# Fitting a nanobody to the helices and strands of a DUF1330 protein

The target, a bacterial DUF1330 domain-containing protein, posed two chemical problems at one site. Its helices presented charges of both signs, including E66, R67, R73 and E79, while the neighboring strands offered the hydrophobic L8, V93, L94, W95 and L96. A binder had to pair with the charges and cover the nonpolar surface at once.

Target sequence: MLTKRLTLIAALYLHAGREAEFAKFETAAAEIMGRYGGTIERRIGVAPGSGENLPYEVHILSFPDERSFQGYRTDPDLEALGDLRALAIRETVLWLGTELPAYGS

Starting nanobody: EVQLQASGGGLVQPGGSLRLSCAASGITVSIISTSWYRQAPGKQREVVATIFSDGSTKYQDSVEGRFTISRDMAKNTVYLQMNSLKPEDTAVYFCNAFVLRSPFKEYWGQGTQVTVSS

Here is the predicted structure of the unmutated complex.
């Protein structure tokens, strides 16, 4: 019997004008994430709003389990990307989530 | 308020043993993942051992068989038993707690120095 995957919701807030650095970081991080069975299930761009503090992107992530996520979080190659991450990303908010069925199912 | 208090460092000879303690307050060790990290001067910080919320453990290859991470629910404390210590184990050791609830939170204890020298 397979256990349910760990589902995460990330809201990613960028430093102004750092979209290219963000893309570079996320490309490298996604490759590292894959070593642990992690995946970005959905990647949602947030439409810009005037004068608001909005996330740049919201990601729905999954990992096989907590141990896999913790392996990713502590990966030395990910830690080595820390300066690039800090240059690009102002703030990340991360929630534990559960995928729910569509209404009417 | 969540606090982690790390203690138990010291000076030991090669082959010696130390037991590090990470006492938690403001949160219960059974619902968090706790890791010991170490950092030697001029080197990248590295994870040494982790005890996950379900009680399972993971070790860095260089310490497996010599170090044991454990927890005491009654004392709300995580331990790192370090045996057969080598000079390369010399570092400042930090305990880290990662709380898997929304939003996710990470907490660090103060460092405790371990020095292995003859």
């Amino acid at each position: 019997m397979l256990t349910k995957r760990l589902t995460l919701i990330a809201a990613l807030y960028l430093h102004a004008g750092r979209e290219a650095e963000f893309a570079k970081f996320e490309t490298a991080a996604a490759e590292i994430m894959g070593r642990y069975g992690g995946t970005i299930e959905r990647r949602i761009g947030v439409a810009p709003g005037s004068g608001e503090n909005l996330p740049y992107e919201v990601h729905i992530l999954s990992f096989p389990d907590e141990r896999s996520f913790q392996g990713y979080r502590t990966d030395p190659d990910l830690e080595a990307l820390g300066d690039l991450r800090a240059l690009a990303i102002r703030e990340t908010v991360l929630w534990l989530g559960t995928e729910l069925p569509a209404y009417g199912s | 308020e969540v606090q982690l208090q790390a203690s138990g460092g010291g000076l030991v000879q090669p082959g010696g043993s130390l037991r590090l303690s990470c006492a938690a307050s403001g949160i219960t060790v059974s619902i968090i993942s706790t890791s010991w990290y170490r950092q030697a001067p001029g080197k990248q910080r590295e994870v040494v051992a982790t005890i996950f919320s379900d009680g399972s453990t993971k070790y860095q290859d260089s310490v497996e068989g010599r170090f044991t991470i454990s927890r005491d629910m009654a004392k709300n404390t995580v331990y790192l038993q370090m045996n057969s210590l080598k000079p390369e184990d010399t570092a400042v050791y930090f305990c880290n707690a990662f709380v898997l609830r929304s939003p996710f939170k990470e907490y660090w204890g103060q460092g405790t120095q371990v020095t292995v020298s003859s």

Nanobody residues are numbered sequentially, without an antibody scheme, and every substitution was in the nanobody. All structures and binding effects described here were computed, not measured in a laboratory.

## The helical face and the CDR3 loop

The first mutant, I32R, replaced a CDR1 isoleucine that had no lasting contact with the target. It was predicted to bind better and became the best design so far. R32 formed a salt bridge with target E66, apparently putting an idle position to use, although the nanobody's S53 lost its hydrogen bond to that glutamate.

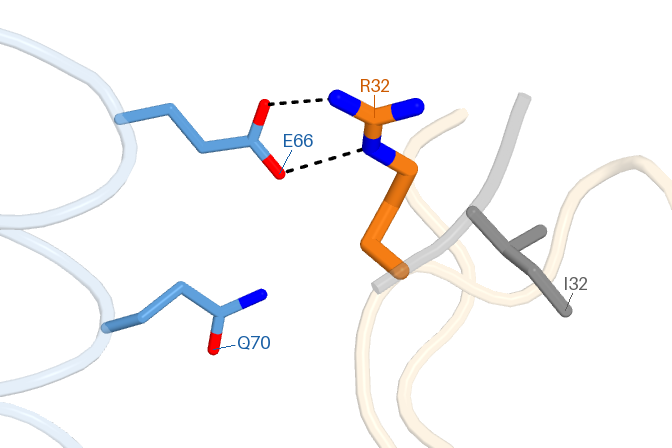
I32R near E66 and Q70, with the old side chain gray, the new one orange and target residues blue. These views use one predicted model apiece and draw its polar contacts as dashes; a bond that most other predictions lack is treated as absent in the text.

L100Y+E106D changed two CDR3 residues: L100 grazed target E66, and E106 made a salt bridge with target R73. The mutant was a poorer predicted binder and was dropped. Y100 lay against target L8, E66, F69 and L96, and D106 kept the bridge. Lost contacts from the loop's S102 and P103 to target L96 and W95 may have outweighed the gains.

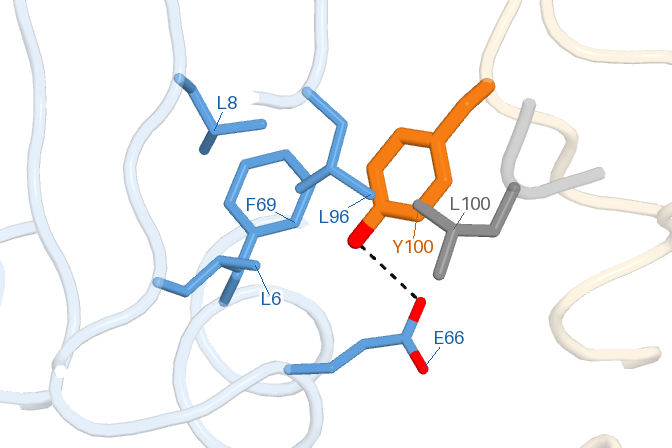
L100Y with target L8, E66, F69 and L96.

F98W enlarged a CDR3 ring that rested against target F69, Q70 and R73. It was expected to be a weaker binder. Tryptophan kept those neighbors and reached target L94, but the nanobody's S102 lost its hydrogen bond to the L96 backbone, so the extra bulk may have disturbed the loop.

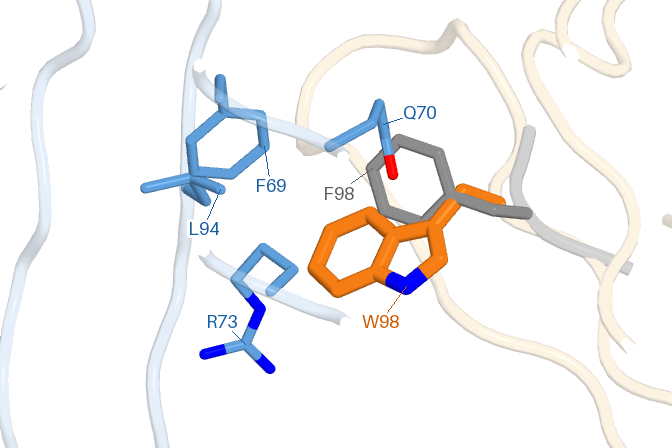
F98W with target F69, Q70, R73 and L94.

In K58D+P103R, the CDR2 lysine had hydrogen-bonded to target T74 and the G71 backbone, and the CDR3 proline had lain against target V93 and W95. The mutant was far less likely to bind, by the model. No reliable complex emerged, leaving no contacts to explain why.

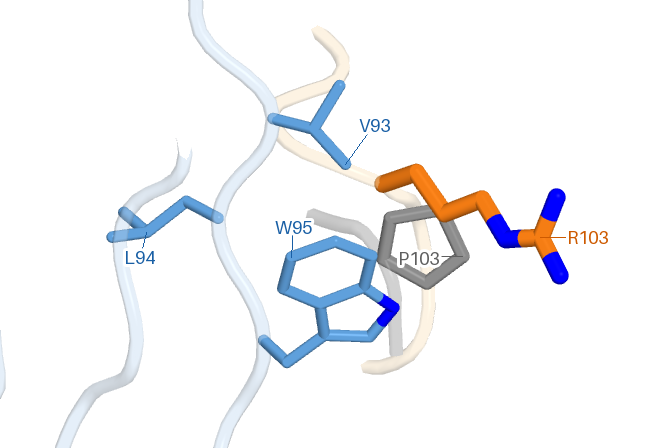
P103R, overlaid on the earlier design's pose, with target V93, L94 and W95.

S35P+S56D replaced one serine that brushed target T74 and another that hydrogen-bonded to target R67. This mutant was predicted to bind much worse, and its position on the target was uncertain. Proline may have distorted the nanobody's strand, but its effect could not be separated from the aspartate's.

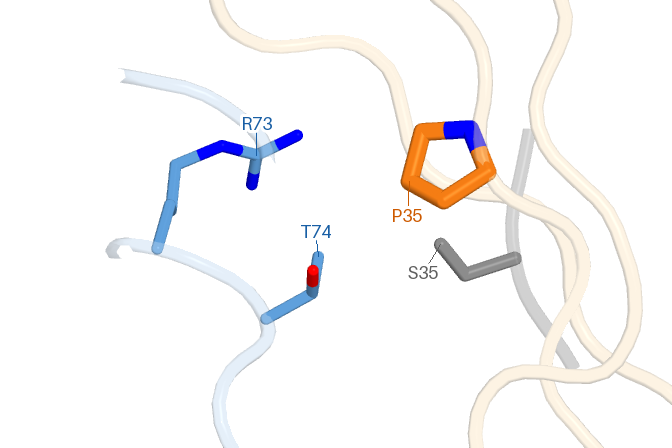
S35P near target R73 and T74.

F98D+E106G altered both the ring beside target F69, Q70 and R73 and the glutamate paired with R73. The result was a far poorer predicted binder, with no dependable binding arrangement. Removing nonpolar cover and an established salt bridge together probably cost too much.

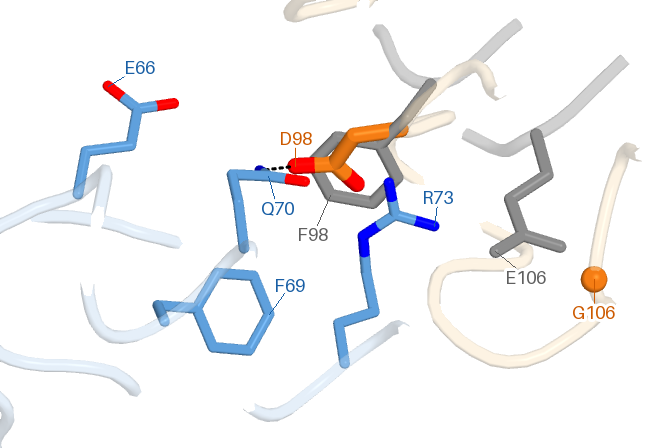
F98D+E106G with target E66, F69, Q70 and R73.

## CDR3 along the target strand

L100Y+P103R replaced the leucine that grazed target E66 and the proline against target V93 and W95. It was expected to be a much stronger binder and became the best design so far, with R32 retained. Y100 now lay against target W95 and L96 and hydrogen-bonded to the L96 backbone, taking over from S102. R103 stayed beside V93 and formed a salt bridge with target E91. Each substitution had appeared in a losing pair, so they may have depended on each other.

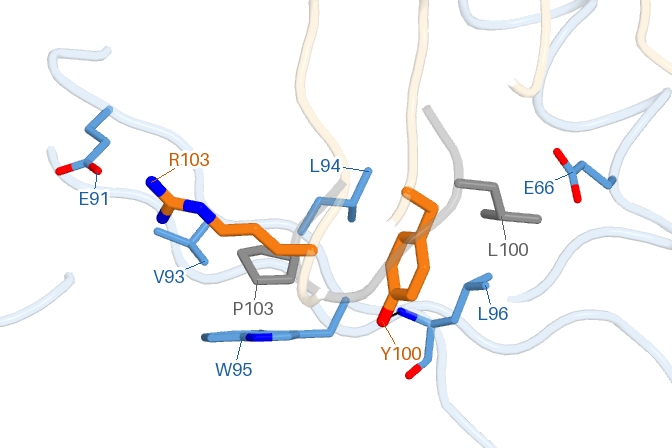
L100Y+P103R with target E91, V93, W95 and L96.

Y100F removed only the hydroxyl from the tyrosine that met target W95 and L96. The mutant was predicted to bind far worse and could not be placed with confidence. Since the ring remained, the hydroxyl's bond to the L96 backbone was probably important in this version of the loop.

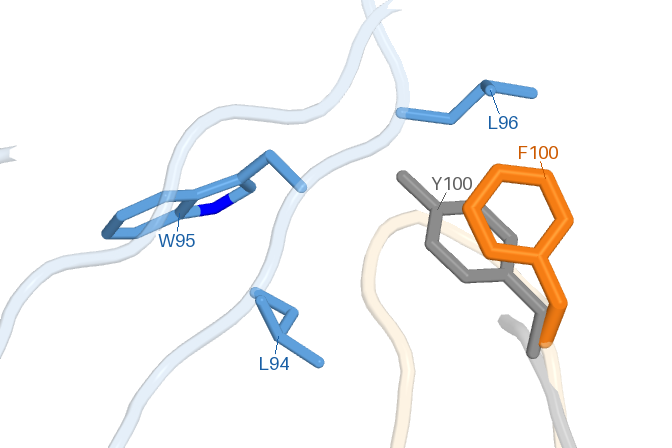
Y100F near target L94, W95 and L96.

Y100R exchanged the same tyrosine, with its W95 and L96 contacts, for a flexible cation. It was a much poorer predicted binder. R100 touched target L96 without the hydrogen bond, and R103 lost its bridge to target E91. The tyrosine had perhaps helped to position its neighbors.

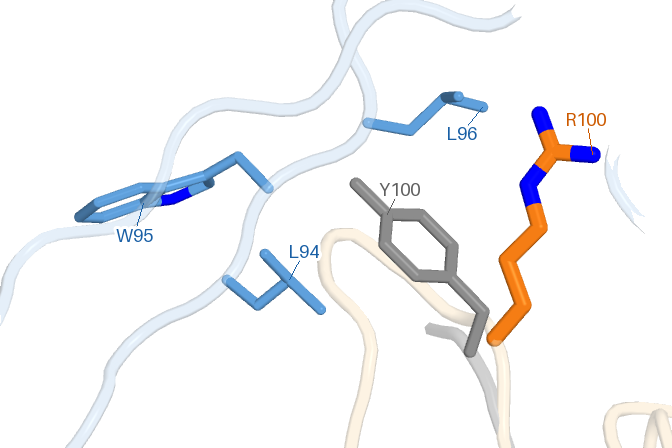
Y100R near target L94, W95 and L96.

Y100L+S102I again removed that tyrosine, along with a serine that only skimmed target W95. By the model, it was far less likely to bind, and no trustworthy complex was found. Leucine had been tolerated alongside P103, but here aliphatic side chains apparently could not stand in for the tyrosine's ring and hydroxyl.

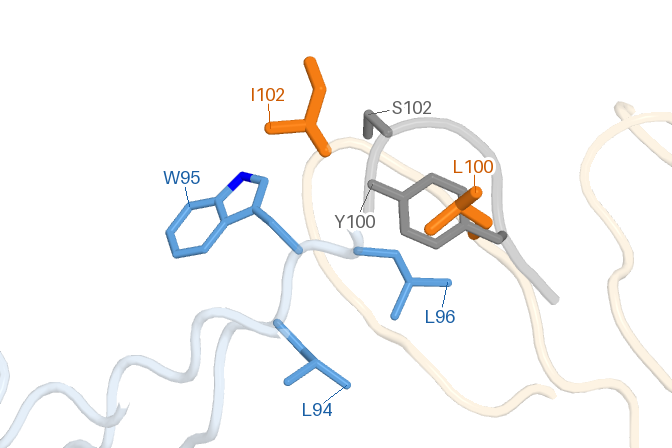
Y100L+S102I near target L94, W95 and L96.

In S33V+F104N, the serine had hydrogen-bonded to target Q70 and R73. The phenylalanine had nestled among target L8, F69, L94 and L96, with a backbone-to-backbone hydrogen bond to L94. The mutant was expected to be a much weaker binder. The nanobody shifted, V33 met target E66 and Q70, and N104 made no lasting contact. A small polar amide probably suited this hydrophobic patch poorly, though valine also gave up hydrogen bonds.

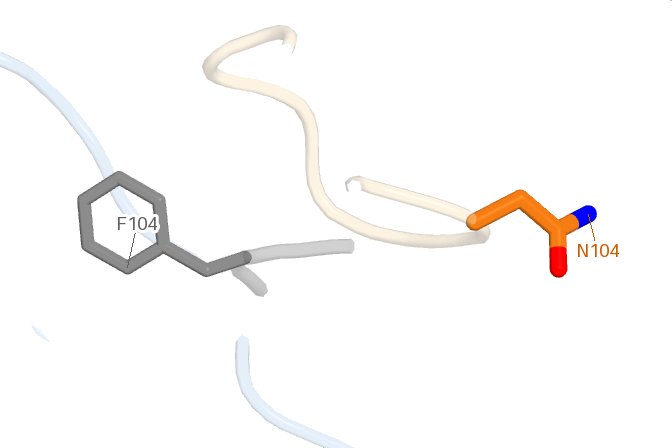
F104N, with the old binder overlaid on the new pose and no target residue near enough to draw.

F98Q+F104Y changed the rings lying against the target's helix (F69, Q70, R73) and its hydrophobic patch (L8, F69, L94, L96). It was predicted to bind far worse and yielded no reliable arrangement. Both substitutions added polarity where nonpolar contact was probably needed.

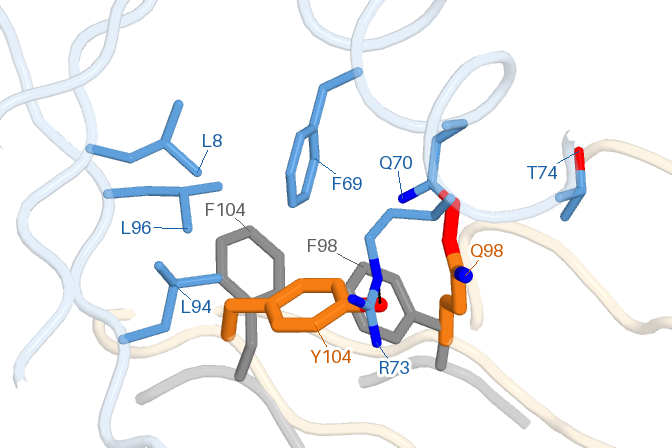
F98Q+F104Y with target L8, F69, Q70, R73, L94 and L96.

N96G+R103T replaced a nanobody asparagine at the fringe of target R73 and the arginine that met target E91 and V93. The mutant was a far poorer predicted binder, without a convincing placement. Threonine could not supply the salt bridge, and glycine may also have loosened the base of CDR3.

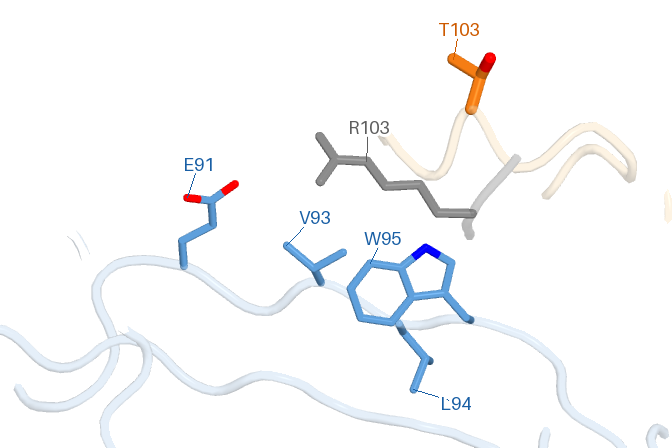
R103T, overlaid on the earlier design's pose, with target E91, V93 and W95.

## CDR1 and CDR2 against the helix

S33Y+K58Y replaced residues that hydrogen-bonded to the target, S33 at Q70 and R73, and K58 at G71 and T74. The mutant was predicted to bind about as well and was not kept. Y33 lay against target E66 and Q70 and still bonded to R73, while Y58 only brushed R67 and Q70. Gains and losses seemed to cancel.

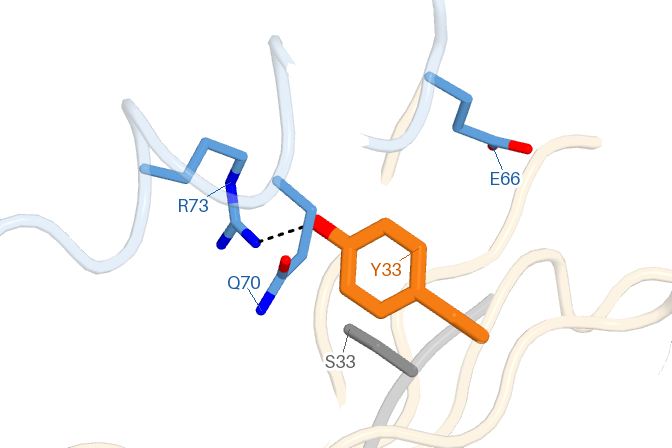
S33Y with target E66, Q70 and R73.

R32T+F52L removed the arginine paired with target E66 and a ring resting on target R67 and Q70. It was expected to be a far weaker binder. L52 kept the ring's neighbors and reached E66, but T32 had no persistent partner. The missing salt bridge plausibly contributed, consistent with I32R, though the leucine could have shared responsibility.

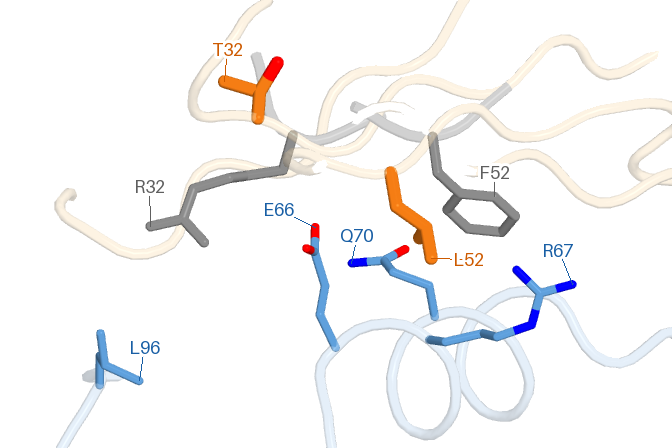
R32T+F52L with target E66, R67 and Q70.

V29G+K58D replaced a CDR1 valine with no regular target contact and the lysine bonded to target G71 and T74. The mutant was a better predicted binder and became the best design so far. G29 stayed clear of the target, while D58 formed a salt bridge with target R67. Putting an acid near that arginine plausibly helped, but neither substitution was tried alone, and K58D had fared poorly in its earlier pairing.

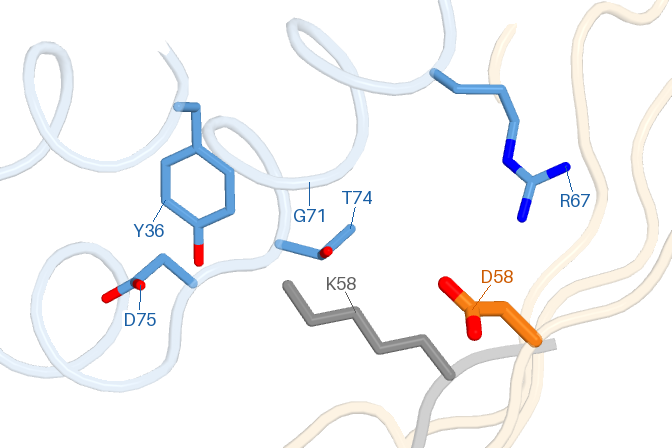
K58D with target R67, G71 and T74.

## Aromatic positions in CDR3 and their surroundings

F98E+S102D put acids in place of the ring against target F69, Q70 and R73 and the serine skimming target W95. The mutant was much less likely to bind, by the model. The nanobody sat differently, with E98 disengaged and D102 bonded backbone to backbone with target T92. As with F98D, a negative charge seemed no substitute for the ring, despite the nearby R73.

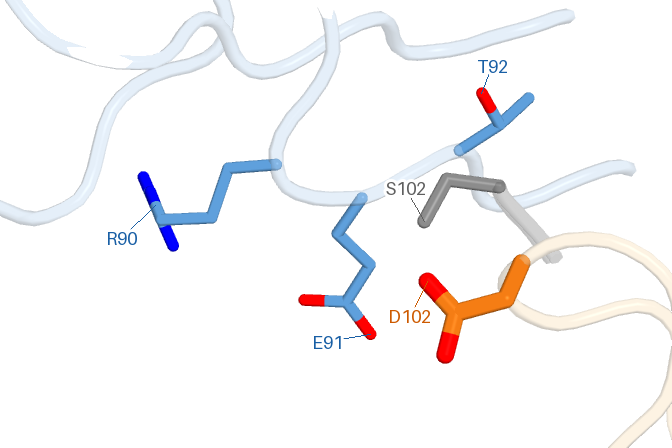
S102D with target R90, E91 and T92, the old binder overlaid on the new pose.

S35D+Y100V changed a serine lightly touching target R73 and the tyrosine at target W95 and L96. It was predicted to bind far worse, and the complex was uncertain. Valine lacked both ring and hydroxyl, a likely cause, although the aspartate may have added to the damage.

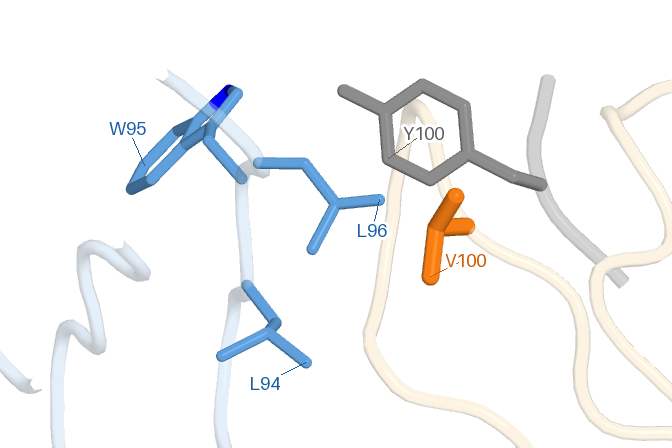
Y100V near target L94, W95 and L96.

Y100R+F104Y replaced that tyrosine together with the phenylalanine against target L8, L94 and L96. The mutant was expected to be a much weaker binder. In a different binding arrangement, R100 made no consistent contact and Y104 moved to target D83 and A86. Altering both rings probably released CDR3 from the strand, though Y100R had been costly alone.

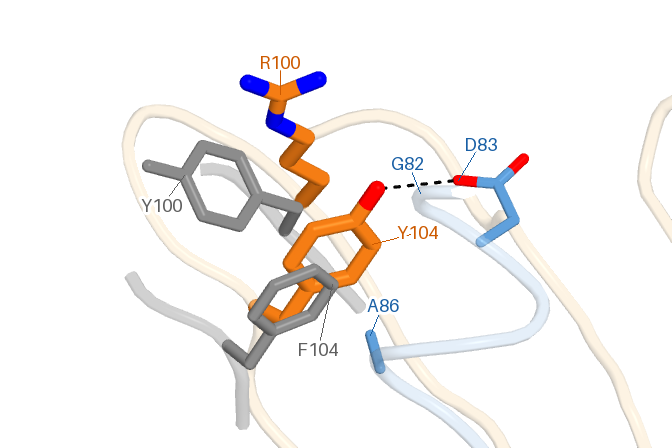
Y100R+F104Y with target G82, D83 and A86, the old binder overlaid on the new pose.

## The interface as a whole

The best design overall carried V29G+I32R+K58D+L100Y+P103R. It was predicted to bind far better than the starting nanobody, and its interface was modelled with confidence.

Final nanobody: EVQLQASGGGLVQPGGSLRLSCAASGITGSIRSTSWYRQAPGKQREVVATIFSDGSTDYQDSVEGRFTISRDMAKNTVYLQMNSLKPEDTAVYFCNAFVYRSRFKEYWGQGTQVTVSS

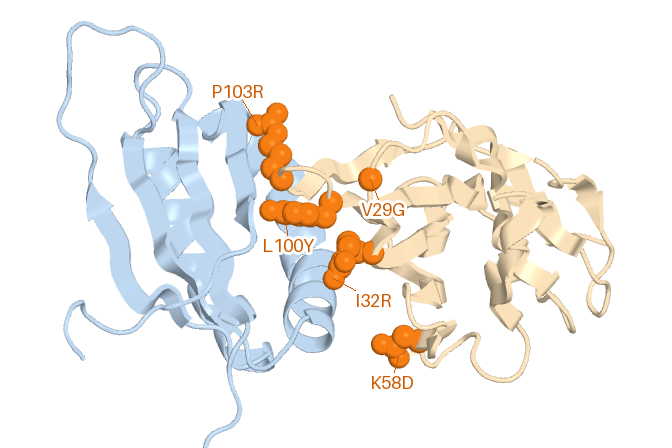
The final complex, with the target pale blue, the nanobody pale orange and side chains that differ from the start as orange spheres.

The predictions favored an aromatic center ringed by complementary charges. On the nanobody, phenylalanine at 98 covered target F69, Q70 and R73, and phenylalanine at 104 met L8, L94 and L96 while pairing with the strand backbone. Position 100, alongside R103, called for tyrosine, with its ring against W95 and L96 and its hydroxyl available to the L96 backbone. F52 added cover over target R67 and Q70.

Around that center, the favored design paired nanobody R32 with target E66, R45 with E79, D58 with R67, R103 with E91 and E106 with R73. Position 33 appeared to accept either a small or a large hydrogen-bonding side chain.

The predictions disfavored extra bulk at 98 and any replacement tried for Y100 once R103 was present. Polar or charged residues at 98 and 104, and proline or aspartate at 35, also fared badly, though always in pairs. Because the same substitution could win or lose with different partners, these preferences were best supported in the combination found in the final design.